The starting design is a 65-residue helical minibinder that rests mainly its first two helices against the target, molybdenum cofactor guanylyltransferase.

Target sequence: MTAFTGVILAGGQGSRMGGQDKGLLIMRGEPLYQHVLQRLRPQVDIVLISANRNIDHYQLSGCQVVTDSIKDYPGPLAGMLSGLRNSPTEWVVFCACDTPNIPGDLVARLWQQRNNALVVWVKSSQRDHPTLALMNKAIADDLEAWLMRGERRLMQFMREHGGHSVSFSDPESAFSNINTPDDLVEQEKS

Starting binder: QSAQLKLLASIFDRMSPEHRMRFREFRDRMYERQARRGSPPGAADRDEQLAFARALRAEVDAEEQ

The two are predicted to dock like this:
């Protein structure tokens, strides 16, 4: 029976939310990352949070918080590397903190349709969602080399290491990102 | 890498379904406790987590005999 670690990616440098930590924005009375956590926790054995700021806030979850070993690197790759290096399990699922509606069987579907690949990611009907991904720890050294070369293209990394997408027929809203205050208002209306 | 994560890494692939369920129950209790307190985990919480992991390792090791 395969064990999984979930990693919530909360360590972004960019901010369409005016410099605020996106993971801590309140949606329906709870921080955004908590919505992801509530949906991810039942699907995995342990959850880590990748964050480089507001560490004490994320620690309130009871999850261990991991920080980037490669500092000042924009995008999700550094957080993914930190997640792989700190994972107590061979298989790791990543979820961006801004996808609060992920399916309750996300991990099971990625696992069952990985087709012996070491990397797979979600493709919805409308687009790829590369921050919703399942990776094996064996690719951590390759990911580190990718970062040390200055590369930032997550989907290119995944494709070059034998990865492929897994199609999800769920409504597109399951994979909606929260990027702006207006997105929060729309989520609260539904 | 924390001491708890390193210890868990040494046993996760050897856990029975029963061991994994008990670990998940412990994890969920710790999550709920932290949510109620509204404060970060302290040294006592980390000690409790490590002690649980050590006890679990002892059970896993004993069942491999």
């Amino acid at each position: 029976m395969t064990a999984f670690t979930g990693v919530i990616l909360a360590g972004g440098q960019g901010s369409r939310m005016g410099g605020q930590d996106k993971g801590l924005l309140i949606m329906r009375g709870e921080p955004l990352y908590q919505h992801v956590l509530q949906r991810l926790r039942p699907q995995v054995d342990i959850v880590l949070i990748s964050a480089n700021r507001n560490i004490d806030h994320y620690q309130l979850s009871g999850c261990q918080v991991v920080t980037d070993s490669i500092k000042d690197y924009p995008g999700p790759l550094a957080g993914m590397l930190s997640g792989l290096r700190n994972s107590p399990t061979e298989w790791v699922v990543f979820c961006a903190c801004d996808t609060p509606n992920i399916p309750g069987d996300l991990v099971a579907r990625l696992w069952q349709q990985r087709n012996n690949a070491l990397v797979v990611w979600v493709k919805s009907s409308q687009r790829d969602h590369p921050t919703l991904a399942l990776m094996n720890k064996a690719i951590a050294d390759d990911l580190e080399a990718w970062l040390m070369r200055g590369e930032r293209r997550l989907m290119q990394f995944m494709r070059e290491h034998g990865g492929h997408s897994v199609s999800f027929s769920d409504p597109e809203s399951a994979f909606s990102n929260i990027n702006t205050p207006d997105d929060l208002v729309e989520q609260e209306k539904s | 890498q924390s001491a708890q994560l390193k210890l868990l890494a040494s046993i996760f692939d050897r856990m029975s379904p029963e061991h994994r369920m008990r670990f998940r129950e412990f994890r969920d209790r710790m999550y709920e406790r932290q949510a109620r307190r509204g404060s970060p985990p302290g040294a006592a919480d980390r000690d409790e987590q490590l002690a649980f992991a050590r006890a679990l390792r002892a059970e896993v090791d004993a069942e491999e005999q």

Binder helix 1 lies by the target's Leu48, Gln64 and Pro88. Helix 2 runs past target Asp45 and Ile46 toward Gly62, and the following loop reaches target Gln59 and Leu60. Nothing here is measured: the complexes are models, and every binding outcome is a prediction drawn from them. Each step mutates the parent, meaning the best binder so far.

Step 1 is Ala9→Pro/Gln34→Leu. Ala9, in helix 1, touches target Pro88, and Gln34, in helix 2, touches target Gly62. The pair is expected to reduce affinity sharply. No reliable pose emerges. Proline lacks the backbone NH that a helix needs, which makes it a plausible cause, but the mutations are not tested separately.

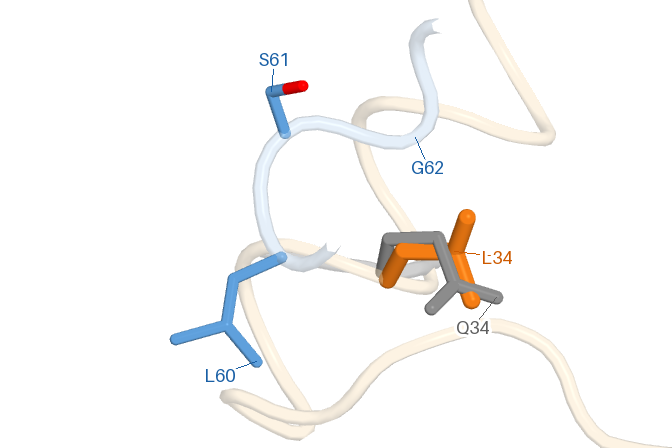
Gln34→Leu on the parent's pose near target Leu60, Ser61 and Gly62, with the old side chain gray, the new one orange and target residues blue. Dashes in these pictures mark polar contacts in a single prediction; only those that persist from model to model count as bonds in the text.

Step 2, Phe12→Tyr/Arg27→Trp, alters a loop residue nestled against target Ala3, Asp45, Pro88 and Thr89, and a helix 2 arginine that hydrogen-bonds to the backbone of target Val44 and Asp45. The variant is predicted to bind far more weakly, and its placement is uncertain. Either a crowded hydroxyl or the loss of arginine's hydrogen bonds could be responsible.

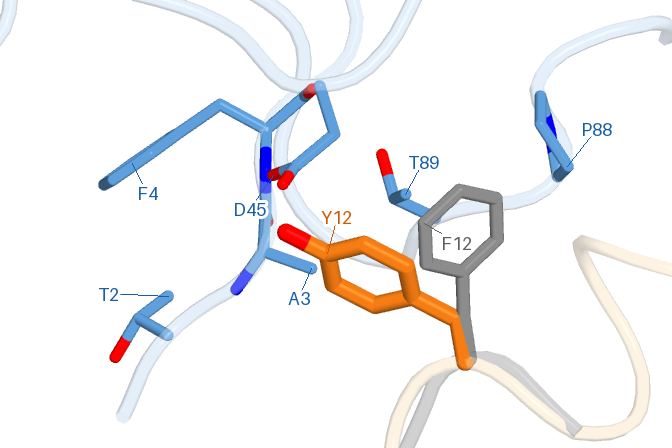
Phe12→Tyr on the parent's pose, with target Ala3, Asp45, Pro88 and Thr89.

Step 3 tries Arg24→Trp/Pro40→Leu. Arg24, in helix 2, forms a salt bridge with target Asp45 and bonds to the Val44 backbone, while loop residue Pro40 leans on target Leu60. Together they are expected to reduce affinity greatly, leaving no dependable pose. Tryptophan cannot supply the charge and leucine loosens the loop, so either may contribute.

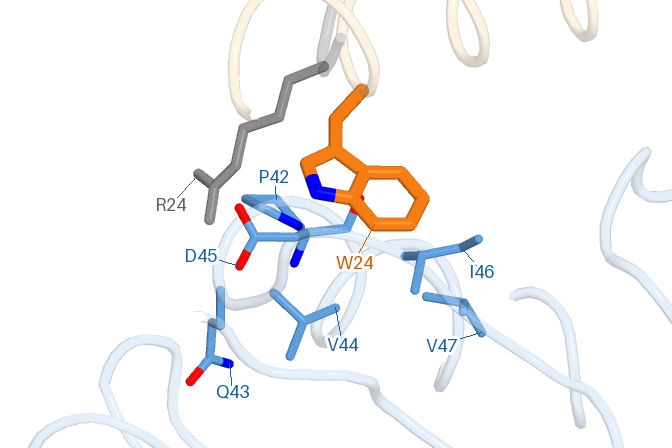
Arg24→Trp on the parent's pose, beside target Val44, Asp45 and Ile46.

Step 4 makes Phe12→Leu alone, replacing the ring that meets target Ala3, Asp45, Pro88 and Thr89. Much weaker binding is predicted. The model cannot place the binder with confidence, which suggests that being hydrophobic is not enough here in this parent.

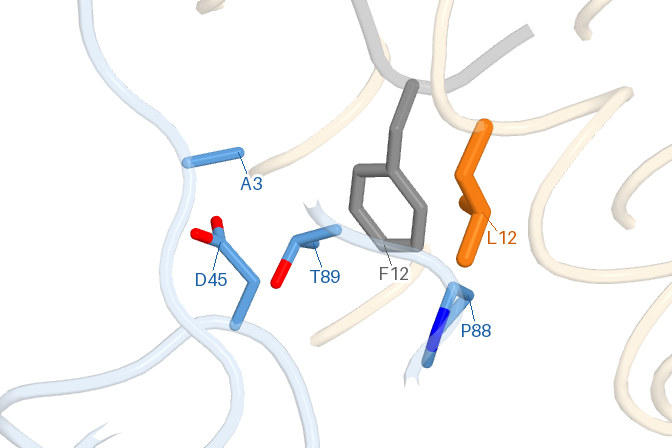
Phe12→Leu on the parent's pose, among target Ala3, Asp45, Pro88 and Thr89.

Step 5, Gln34→Val, changes the helix 2 residue beside target Gly62. It is expected to enhance affinity greatly and becomes the parent. Val34 keeps Gly62 and adds target Leu60, although binder Gln4 loses its hydrogen bond to target Gln64 and binder Arg27 leaves target Arg41. A compact nonpolar group probably suits this patch better than an amide. Leucine appeared here only alongside Pro9, so its own effect is unknown.

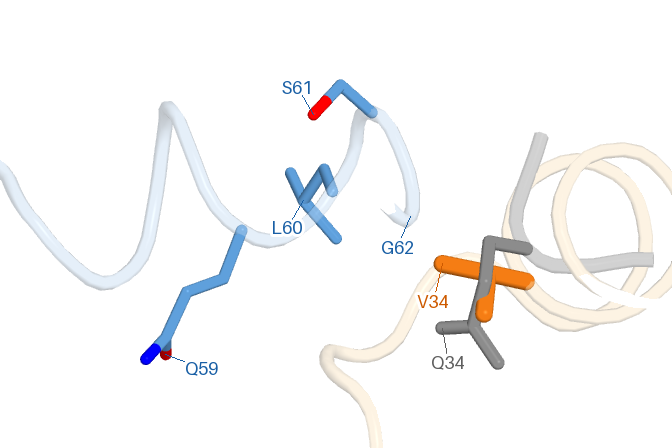
Gln34→Val beside target Gln59, Leu60, Ser61 and Gly62.

Step 6 is Phe12→Ile, again at the ring between target Ala3, Asp45, Pro88 and Thr89. Predicted affinity is essentially unchanged, and the parent stays. Ile12 retains Ala3 and Thr89, binder Leu8 picks up target Pro88, and binder Phe23 loses target Ile46. The contacts do not explain why isoleucine is tolerated when leucine was not, though the parents also differ.

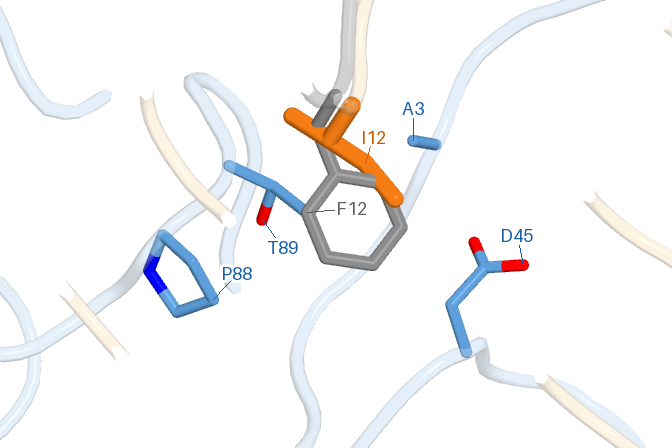
Phe12→Ile among target Ala3, Asp45, Pro88 and Thr89.

In step 7, Gln4→Glu/Gly42→Ser, the helix 1 glutamine only grazes target Gln64, and the loop glycine has no consistent contact. This variant is predicted to bind more tightly, and both mutations are carried forward. Glu4 hydrogen-bonds to Gln64, while Ser42 makes no lasting contact. A carboxylate is a good acceptor for an amide and may account for the gain, but an indirect effect of serine cannot be excluded.

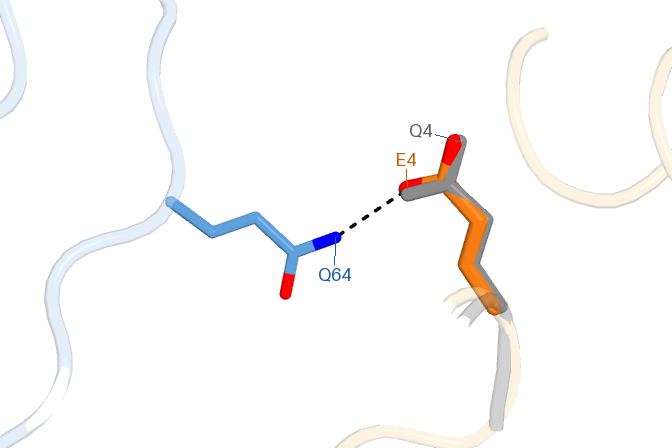
Gln4→Glu next to target Gln64.

Step 8, Phe12→Met, puts a flexible chain where the ring touches target Ala3, Asp45, Pro88 and Thr89. It is expected to leave affinity about where it was, so Phe12 remains. Met12 gives up only Ala3, and binder Arg24 regains its bond to the target Val44 backbone. Methionine can probably bend to cover much of the same surface.

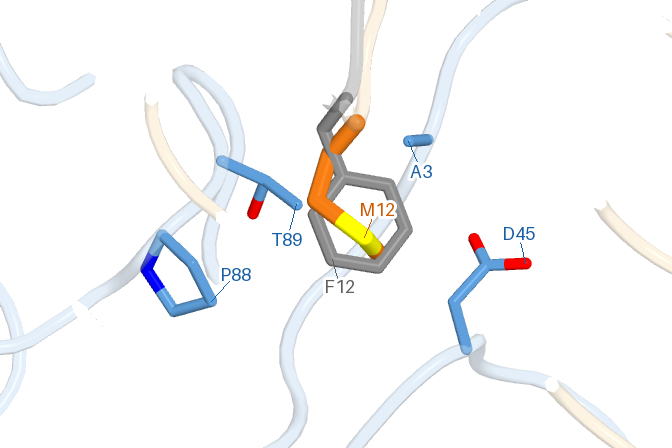
Phe12→Met with target Ala3, Asp45, Pro88 and Thr89.

Step 9 combines Arg20→Asn/Asp28→Leu in helix 2. Arg20 forms a salt bridge with target Asp45, bonds to the backbone of Met1 and Thr2, and rests on Met1 and Ala3. Asp28 merely brushes target Arg41. The result is predicted to bind much more weakly, with no trustworthy pose. Short, neutral asparagine is unlikely to span the arginine's partners, though Leu28 may also play a part.

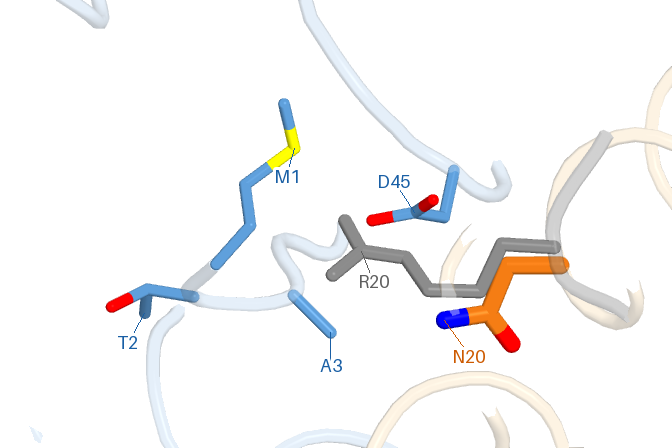
Arg20→Asn on the parent's pose, near target Met1, Thr2, Ala3 and Asp45.

Step 10, Asp28→Gly/Gly38→Ala, changes residues that lightly touch target Arg41 and Leu60, respectively. No real change in affinity is expected, and neither is kept. Gly28 has no stable contact and Ala38 still skims Leu60, so both positions seem peripheral. Binder Glu4 loses its bond to target Gln64, a reason not to lean too heavily on that bond in explaining step 7.

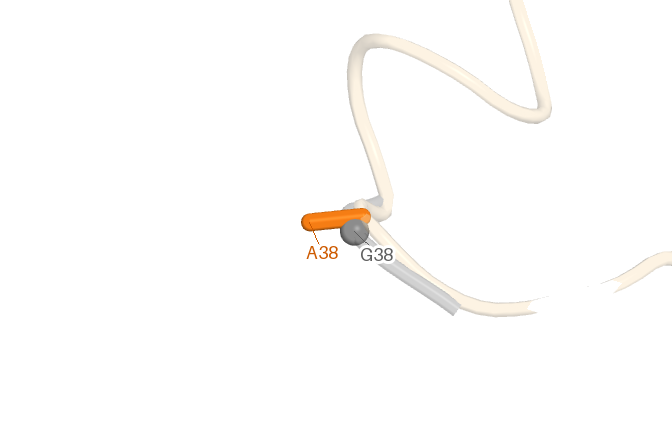
Gly38→Ala, with no target residue close enough to be drawn.

Step 11 is Ser2→Gln/Arg20→Met/Arg24→Gln/Arg27→Pro. Ser2 hydrogen-bonds to target Gln64, and the arginines all engage target Asp45, through its side chain or backbone. The combination is expected to reduce affinity severely. No convincing complex forms in the model. Removing the positive charges around Asp45 and putting proline in helix 2 are both plausible causes.

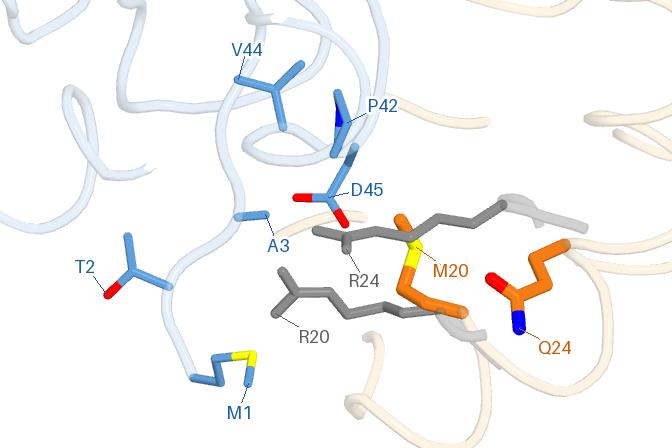
Arg20→Met and Arg24→Gln on the parent's pose, near target Met1, Thr2, Ala3, Val44 and Asp45.

Step 12, Gln1→Met, alters the binder's first residue, which lies against target Asn86 and hydrogen-bonds to the backbone of Asn86 and Ser87. The variant is predicted to bind about as tightly as the parent, which is retained. The new methionine keeps the packing and a bond from its own backbone to Asn86, so the glutamine side chain's bonds appear dispensable.

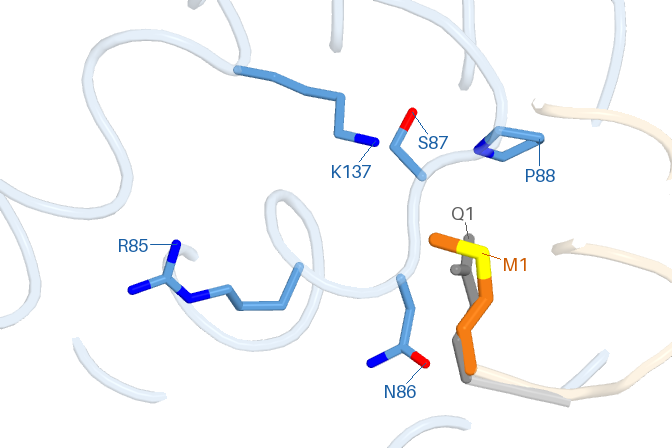
Gln1→Met near target Asn86, Ser87 and Pro88.

Step 13 makes Gln1→Phe/Glu4→Asp/Phe12→Gln/Tyr31→Thr. In the parent, Gln1 meets target Asn86, Glu4 bonds to Gln64, Phe12 sits by Ala3 and Pro88, and Tyr31 covers Arg41, Gly62 and Cys63. These mutations are expected to reduce affinity substantially, and the pose is unresolved. Replacing both rings with smaller polar groups probably costs packing, but no single mutation can be blamed.

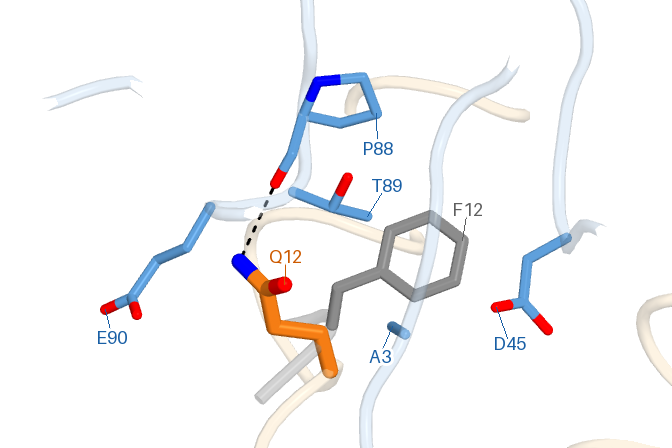
Phe12→Gln with target Ala3, Asp45, Pro88, Thr89 and Glu90.

Step 14 is Leu7→Val/Arg24→His/Asp47→Ala/Gln49→Arg. Arg24 forms its salt bridge with target Asp45, while Leu7 in helix 1 and Asp47 and Gln49 in helix 3 make no regular contact. Tighter binding is predicted, and all four pass into the new parent. His24 packs against and hydrogen-bonds to Asp45, so a salt bridge is apparently not required here. Arg49 reaches the backbone of target Gly62, bringing helix 3 into the interface, while Val7 and Ala47 stay clear. The new reach may help, but the credit belongs to the set.

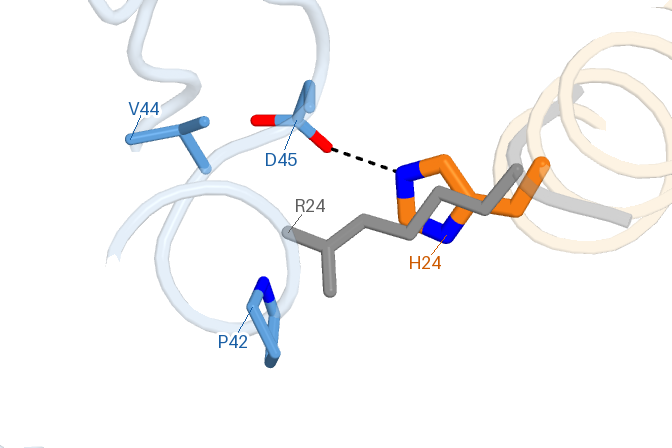
Arg24→His beside target Pro42, Val44 and Asp45.

Step 15, Leu5→Trp, enlarges a helix 1 residue seated among target Leu48, Gln64, Asn86 and Pro88. The variant is predicted to bind far more weakly and is dropped. Trp5 trades Leu48 and Asn86 for target Ile46. Binder Phe12 and Phe23 gain contacts with target Ile46 and Asp45, respectively, but Gln1 loses its backbone bond to target Asn86, and Ser2 and Glu4 lose theirs to target Gln64. The bulky indole probably displaces the binder's N-terminal end.

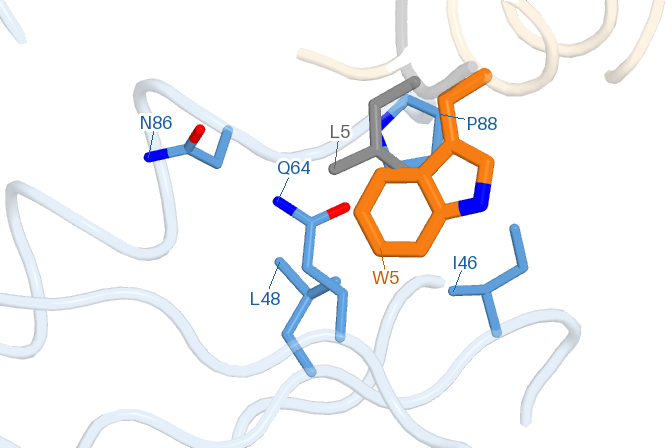
Leu5→Trp among target Ile46, Leu48, Gln64, Asn86 and Pro88.

The best design overall comes from step 14 and carries Gln4→Glu/Leu7→Val/Arg24→His/Gln34→Val/Gly42→Ser/Asp47→Ala/Gln49→Arg. It is predicted to bind far more tightly than the starting design, with a confidently modeled interface.

Final binder: QSAELKVLASIFDRMSPEHRMRFHEFRDRMYERVARRGSPPSAADRAERLAFARALRAEVDAEEQ

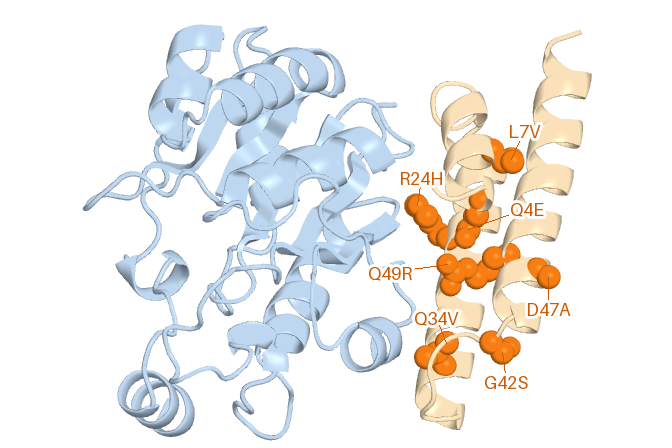
The final complex, with the target pale blue, the binder pale orange and side chains that differ from the start as orange spheres.

For this target, the predictions favor well-fitted nonpolar side chains bordered by hydrogen bonds. The clearest gain comes from valine at binder position 34, against target Leu60 and Gly62. Position 5 prefers leucine to tryptophan near target Leu48 and Pro88. Position 12 takes phenylalanine, or isoleucine or methionine once Val34 is present, whereas leucine fares poorly in the starting design.

With less certainty, since these positions change only in combination, the predictions favor donors around target Asp45 and the nearby backbone: Arg20, Arg27, and histidine or arginine at 24. They also support Ser2 and Glu4 facing target Gln64, with Tyr31 and Arg49 by target Gly62. Binder positions 1, 28 and 38 appear more forgiving. The changes to avoid are extra bulk at 5 and, more tentatively, proline within the helices, polar groups at 12 and loss of the donors around target Asp45.